Side-chain changes in a nanobody designed against a phosphoesterase

Target, a phosphoesterase (possibly one domain of it): MLLGILSDTHNELARTRVAVEVLRQAGVEALIHCGDLASTPILEICACLPLWFVFGNHDADSASELKIAAAELHVTCLGWGDVILLGGRKLGVVHGHLTLDIKRISRGTPEVLFCGHSHLAGELTIDGLRRINPGALHRAAKFTVAVFETTNSHVQWLEIPRS

Starting nanobody, numbered sequentially along the chain: QVQLQESGGGLVQPGGSLTLSCAASGYKDSVILMGWFRQAPGKENEGVAAIWVTDGFATYADSVKGRFTISRDNAKDTVYLRMNSLKPEDTAIYYCASLGFNRESLRVSFYWGQGTQVTVSS

This is the structural model for those sequences.
Amino acid sequence: MLLGILSDTHNELARTRVAVEVLRQAGVEALIHCGDLASTPILEICACLPLWFVFGNHDADSASELKIAAAELHVTCLGWGDVILLGGRKLGVVHGHLTLDIKRISRGTPEVLFCGHSHLAGELTIDGLRRINPGALHRAAKFTVAVFETTNSHVQWLEIPRS
Amino acid sequence: QVQLQESGGGLVQPGGSLTLSCAASGYKDSVILMGWFRQAPGKENEGVAAIWVTDGFATYADSVKGRFTISRDNAKDTVYLRMNSLKPEDTAIYYCASLGFNRESLRVSFYWGQGTQVTVSS
């Protein structure tokens, strides 16, 4: 199963629409948004595919609106983080701005943790847990999203044009 | 290789109308969006309108909202820009543009055409 991972969109509507279409054209079947959306129009754009999302540090004031919009769009709000089973993989999703949330999700023993917050695309292993950050669509040197293949756990980053 | 061919430009009086068209060919895998930008003498390029291929969502520059309409022929790789209520400040070279995705290389690329002149003058 091919997953599209994006984060830190910060209400960049046009860029997010390009990013989601790039992910669709790459053959992505579902989306994970790692937080800092930071508005309901971002959910509307992402809802063209099955979507799981978490709140980031800039979503707190809009959390109630995002939950309502998620219910209307039939997408899954994971709150401040959760562990999900998707494509036969146990996946953690958290924005990463609070250590307590990371610790809570890690107790669920996910195989991989998707996170955002730093706006820095990449992966690293901390305490035996592989963490993948898709990068950001806002305030970054390069704008990126990630494609994660659940069958082999391979990840690739795709650059999204600034314009 | 992707090629974009504009047509429909010309001389028109203020308040008049023109429809630009852009025929696209040579796409490998997919097109994300198509659109128009323009360059007036001595000015930088300005995005005018864009349309997303998958769902037909369209965006417009504030300067043309309500006067210009972008559309796409689903049966052909052709995008149109219907321009109504033309003003002298709409005088420019209009370029068709496309954002494409190559699935083999996982690269996003811009393509643009040669341009077509629109002149709004009495």

Every structure here, and every gain, loss or tie, is computed rather than measured.

Round 1. The change L99G removes a binder side chain in CDR3 that rests against target V18, in a helix, and P161, in a loop. L99G on the target: probable severe impairment. The variant cannot be placed with confidence, and the starting design remains the parent. Glycine probably leaves a gap between these nonpolar residues and may also make CDR3 more flexible.

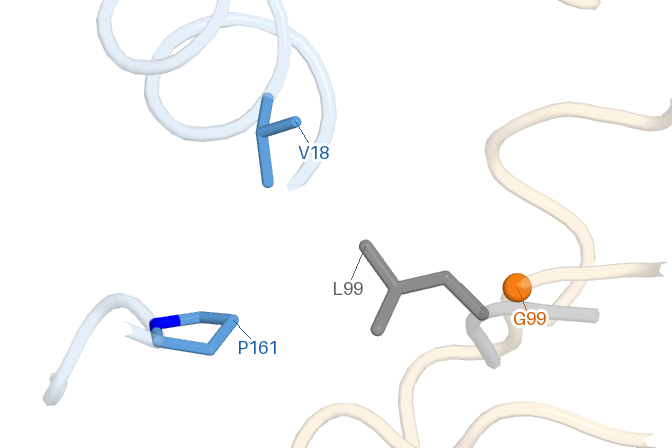
L99G beside target V18 and P161, with the old side chain in gray, the new in orange and target residues in blue. Only one of the repeated predictions is pictured each time, with dashes for its possible hydrogen bonds; the text counts only contacts that most of the models share.

Round 2. The binder is altered by T54V, at a CDR2 threonine that hydrogen-bonds to target E21. Its predicted grip is kept about as it was, and the parent stays. Valine, similar in shape but without the hydroxyl, lies against E21 instead. The hydrogen bond appears dispensable, perhaps because an exposed glutamate bonds just as readily to water.

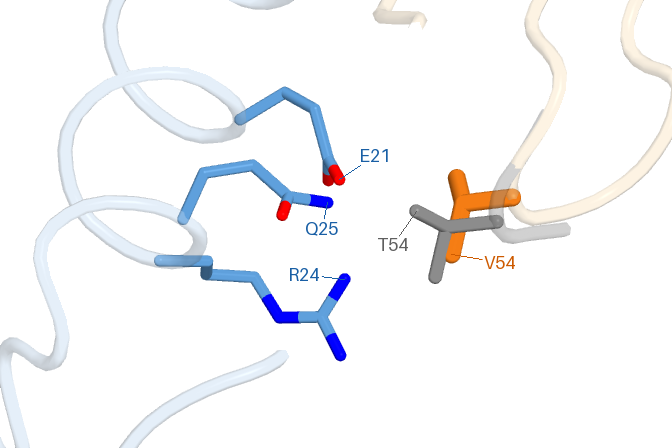
T54V with target E21, R24 and Q25.

Round 3. F101W enlarges a CDR3 ring that sits among V22, Q25 and A26 of the target helix and L158 of a strand. The variant is predicted to be strongly affinity-lowering and is dropped. No reliable binding arrangement emerges. The site may fit phenylalanine too closely to accept tryptophan's fused rings.

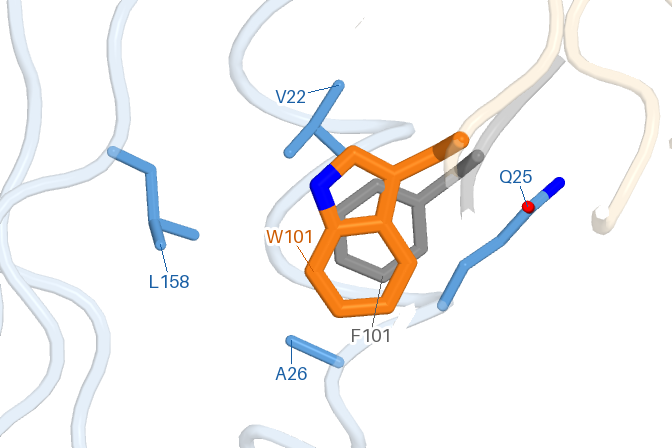
F101W with target V22, Q25, A26 and L158.

Round 4. L106E introduces an acid where the binder's CDR3 leucine leans on target strand residues Q156 and L158. L106E on the target: probable major impairment, so the parent stands. The modelled complex is too uncertain to give new contacts. A carboxylate is costly to strip of water, and L158 offers it nothing in return, which may explain the loss.

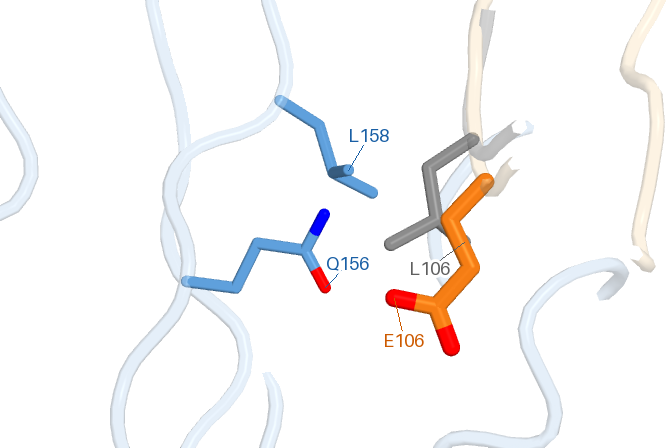
L106E with target Q156 and L158.

Round 5. The binder is altered by F101Y, adding a hydroxyl to the ring that meets target V22, Q25, A26 and L158. Its predicted grip is greatly loosened, and the change is discarded. The variant has no dependable placement on the target. Aromatic character alone seems insufficient: the hydroxyl needs both room and a polar partner, and may find neither.

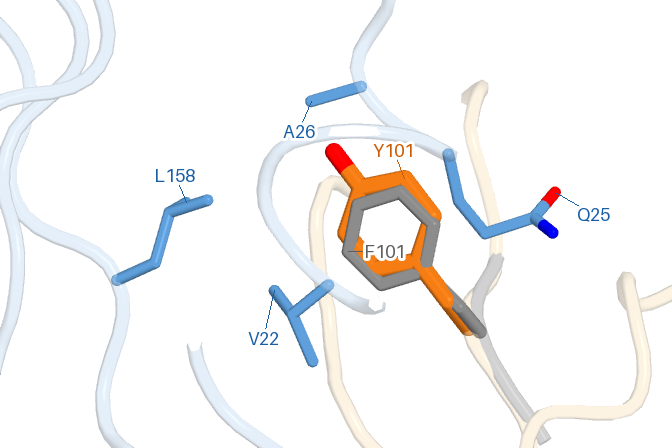
F101Y with target V22, Q25, A26 and L158.

Round 6. F57L replaces a CDR2 ring that lies against target R17. This variant is predicted to be affinity-preserving and does not displace the parent. Leucine keeps the contact with R17. Although aromatic rings can attract arginine's positive charge, ordinary nonpolar contact appears to be enough here.

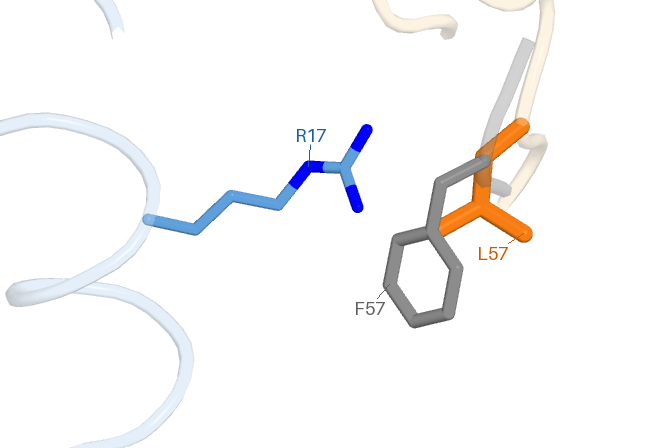
F57L with target R17.

Round 7. R103T shortens and neutralizes a CDR3 side chain that rests on target A26. R103T on the target: probable wash, leaving the parent in place. Threonine gives up A26 and only grazes Q25. Neither the arginine's charge nor its reach seems to contribute much in this design.

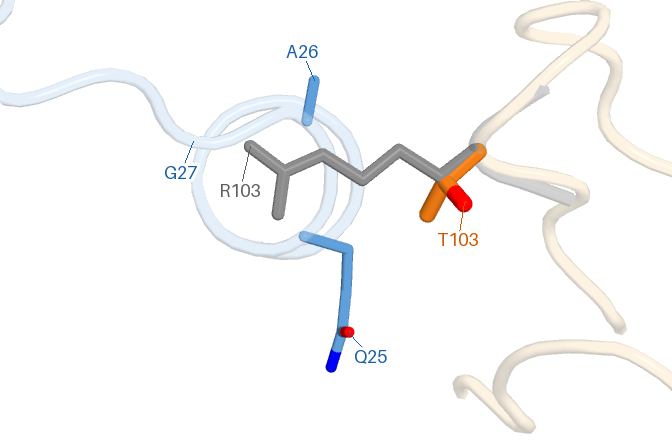
R103T with target Q25, A26 and G27.

Round 8. The binder is altered by T54D, making an acid of the threonine that hydrogen-bonds to target E21. Its predicted grip is loosened, and the change is rejected. Aspartate forms a salt bridge with target R24 but also presses against the like-charged E21. Elsewhere, binder I32 loses target V22 and binder W52 loses target V18. Repulsion and lost packing probably outweigh the new ion pair.

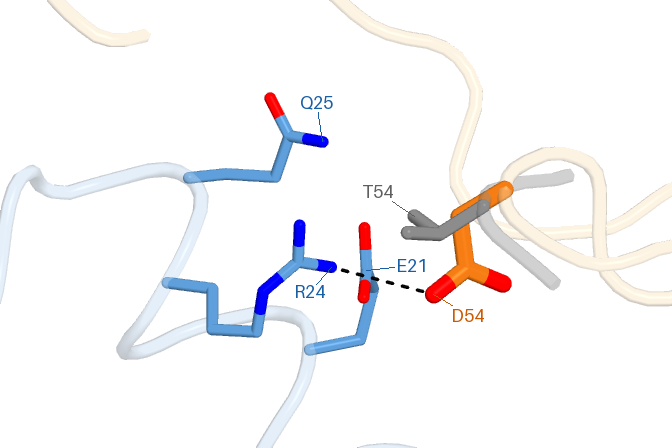
T54D with target E21, R24 and Q25.

Round 9. S30T adds a methyl group to a CDR1 serine that hydrogen-bonds to target Q25. The variant is predicted to be affinity-preserving, and the parent is retained. Threonine sits against Q25 without the hydrogen bond, suggesting that the serine's bond is easily replaced or worth little.

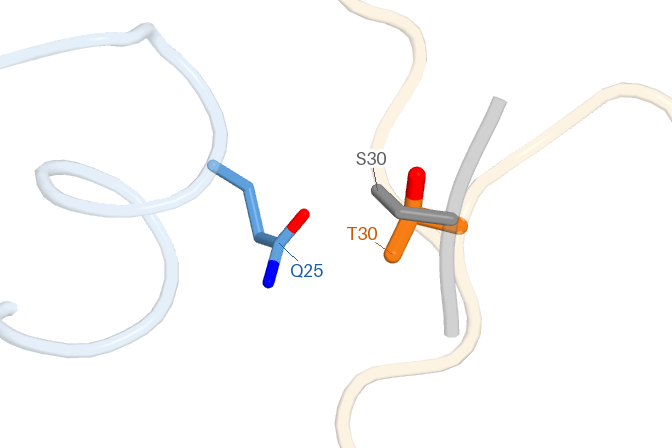
S30T with target Q25.

Round 10. F101R puts a flexible, charged side chain in place of the binder ring lodged among target V22, Q25, A26 and L158. F101R on the target: probable severe impairment, and the change is set aside. No trustworthy complex is obtained. Arginine lacks the ring's shape and would bring a charge into largely nonpolar surroundings, both plausible reasons for the loss.

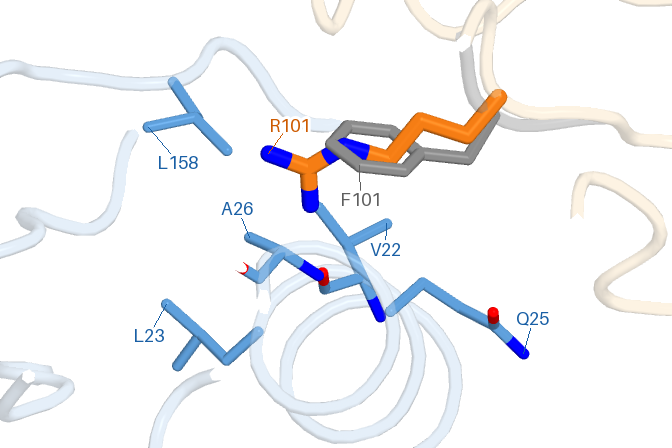
F101R laid onto the parent's pose, with target V22, L23, Q25, A26 and L158.

Round 11. The binder is altered by S30G, removing the side chain that hydrogen-bonds to target Q25. Its predicted grip is tightened, and this variant becomes the parent. Glycine itself only brushes Q25, but neighboring binder V31 gains a backbone hydrogen bond to it. Glycine may let CDR1 bend or approach in a way that serine and threonine do not, presenting the main chain to the target.

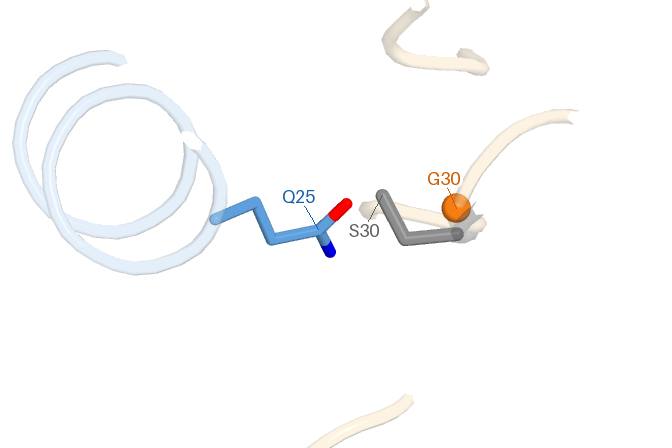
S30G with target Q25.

Round 12. T54V, now on the parent carrying G30, again removes the hydroxyl bonded to target E21. The variant is predicted to be affinity-enhancing and becomes the parent, with both changes carried forward. Valine touches R17, V20 and E21 along the target helix. Binder V53 gains contact with E21, while binder W52 leaves target V18 to rest against A14 and hydrogen-bond to its backbone. Since the same change is neutral in round 2, its benefit seems to depend on G30, which may let CDR2 settle where valine covers more nonpolar surface.

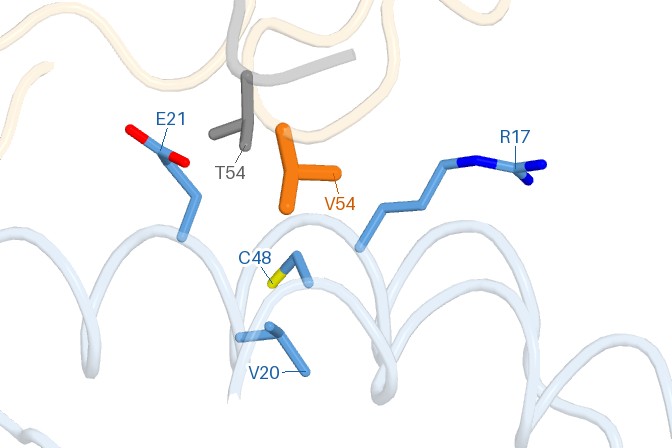
T54V with target R17, V20, E21 and C48, the previous binder laid onto the new pose.

Round 13. F101L swaps an aliphatic side chain for the ring that, in this parent, contacts target V22, Q25 and A26. F101L on the target: probable major impairment, so phenylalanine stays. Leucine retains Q25 and A26 but not V22, which binder V108 now touches. Binder I32 loses target V18, and W52 loses both its packing and its hydrogen bond at target A14. Taken with the larger and more polar replacements, this suggests that the site needs phenylalanine's particular size and flat, nonpolar shape.

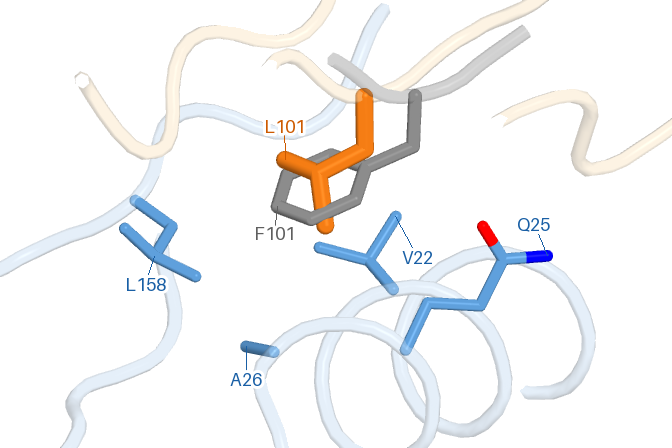
F101L with target V22, Q25, A26 and L158.

Round 14. The binder is altered by R107T, at a CDR3 position with no lasting contact with the target. Its predicted grip is essentially unchanged, and the parent is kept. Threonine likewise stays clear of the target, consistent with a side chain that has little part in recognition.

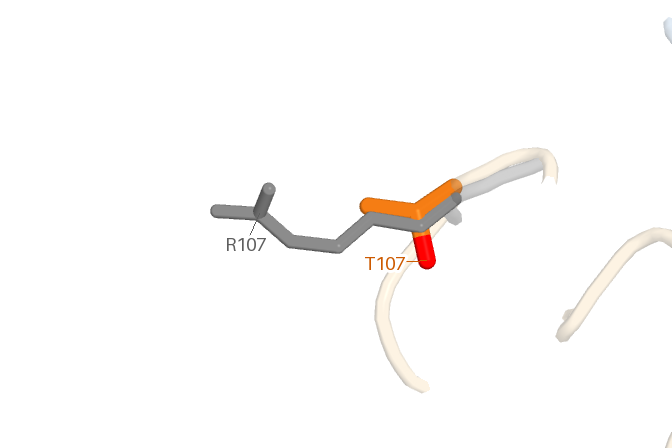
R107T, with no target residue near enough to be drawn.

Round 15. E104R reverses the charge of another CDR3 residue that makes no persistent target contact. The variant is predicted to be affinity-lowering and is not adopted. Arginine finds no steady partner on the target either, yet binder W52 loses its hydrogen bond to the backbone of target A14. The local contacts do not explain this result; an indirect effect on loop shape or overall charge is possible.

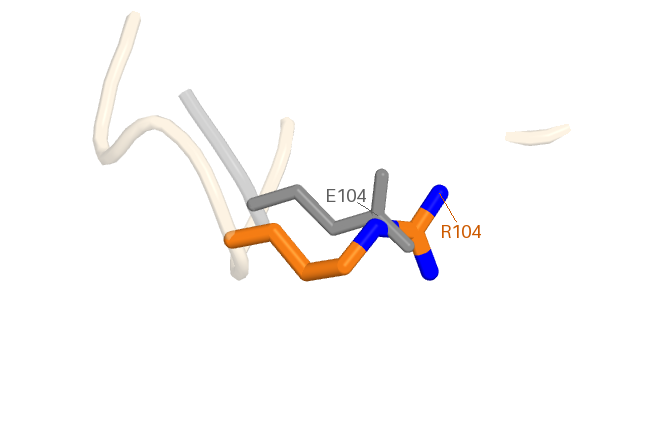
E104R, with no target residue near enough to be drawn.

Round 16. R103H places a ring at a CDR3 position whose arginine now only skims target Q25. R103H on the target: probable impairment, and the parent stands. Histidine rests against Q25 and hydrogen-bonds to its backbone. However, binder I32 loses target V22, V53 loses target E21, and W52 loses its hydrogen bond to target A14. The new attachment may tilt the binder away from more valuable contacts, whereas threonine, tolerated in the earlier parent, hardly engages the target.

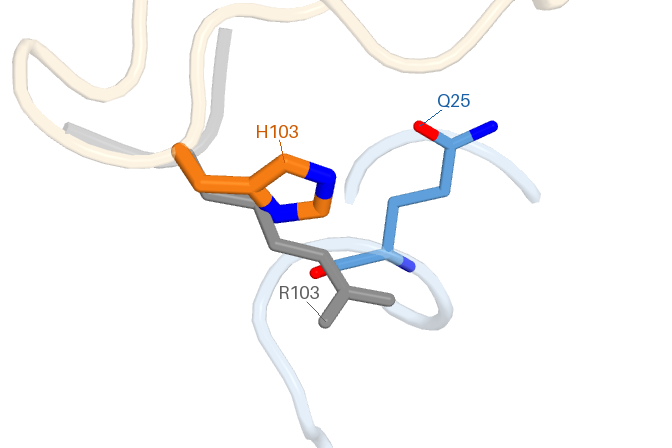
R103H with target Q25.

The best design is the parent from round 12, carrying S30G and T54V. It is predicted to bind far better than the starting nanobody, and its modelled interface is of moderate confidence.

Final sequence: QVQLQESGGGLVQPGGSLTLSCAASGYKDGVILMGWFRQAPGKENEGVAAIWVVDGFATYADSVKGRFTISRDNAKDTVYLRMNSLKPEDTAIYYCASLGFNRESLRVSFYWGQGTQVTVSS

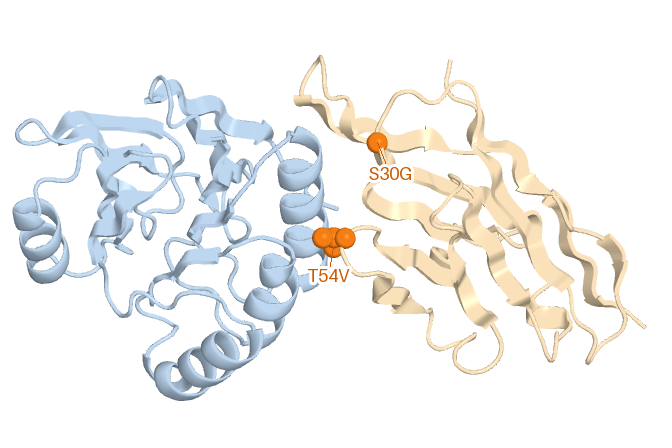
The whole final complex, with the target in pale blue, the binder in pale orange and the changes S30G and T54V as orange spheres.

For this target, the predictions favor a binder that covers the helix from A14 to A26 and the nearby L158 and P161 with well-fitted nonpolar side chains. In the binder's CDR3, they favor phenylalanine at 101 against target V22, Q25 and A26, leucine at 99 against V18 and P161, and leucine at 106 against L158. The leucines are each tested against only one drastic replacement, so other nonpolar residues remain possible.

In CDR1 and CDR2, the predictions favor glycine at 30, with the V31 backbone bonding to target Q25, together with valine at 54 against target R17, V20 and E21. Binder I32, W52, V53 and V108 add packing, W52 bonds to the backbone of target A14, and D55 forms a salt bridge with target R17, although none of these positions is varied. Leucine at 57 and threonine at 103 or 107 appear tolerated, without predicted gain.

The predictions disfavor tryptophan, tyrosine, arginine or leucine at binder position 101, glycine at 99, an acid at 106 or at 54 beside target E21, histidine at 103 and arginine at 104. They give little reason to pursue a new hydrogen bond or salt bridge that comes at the cost of packing along the helix.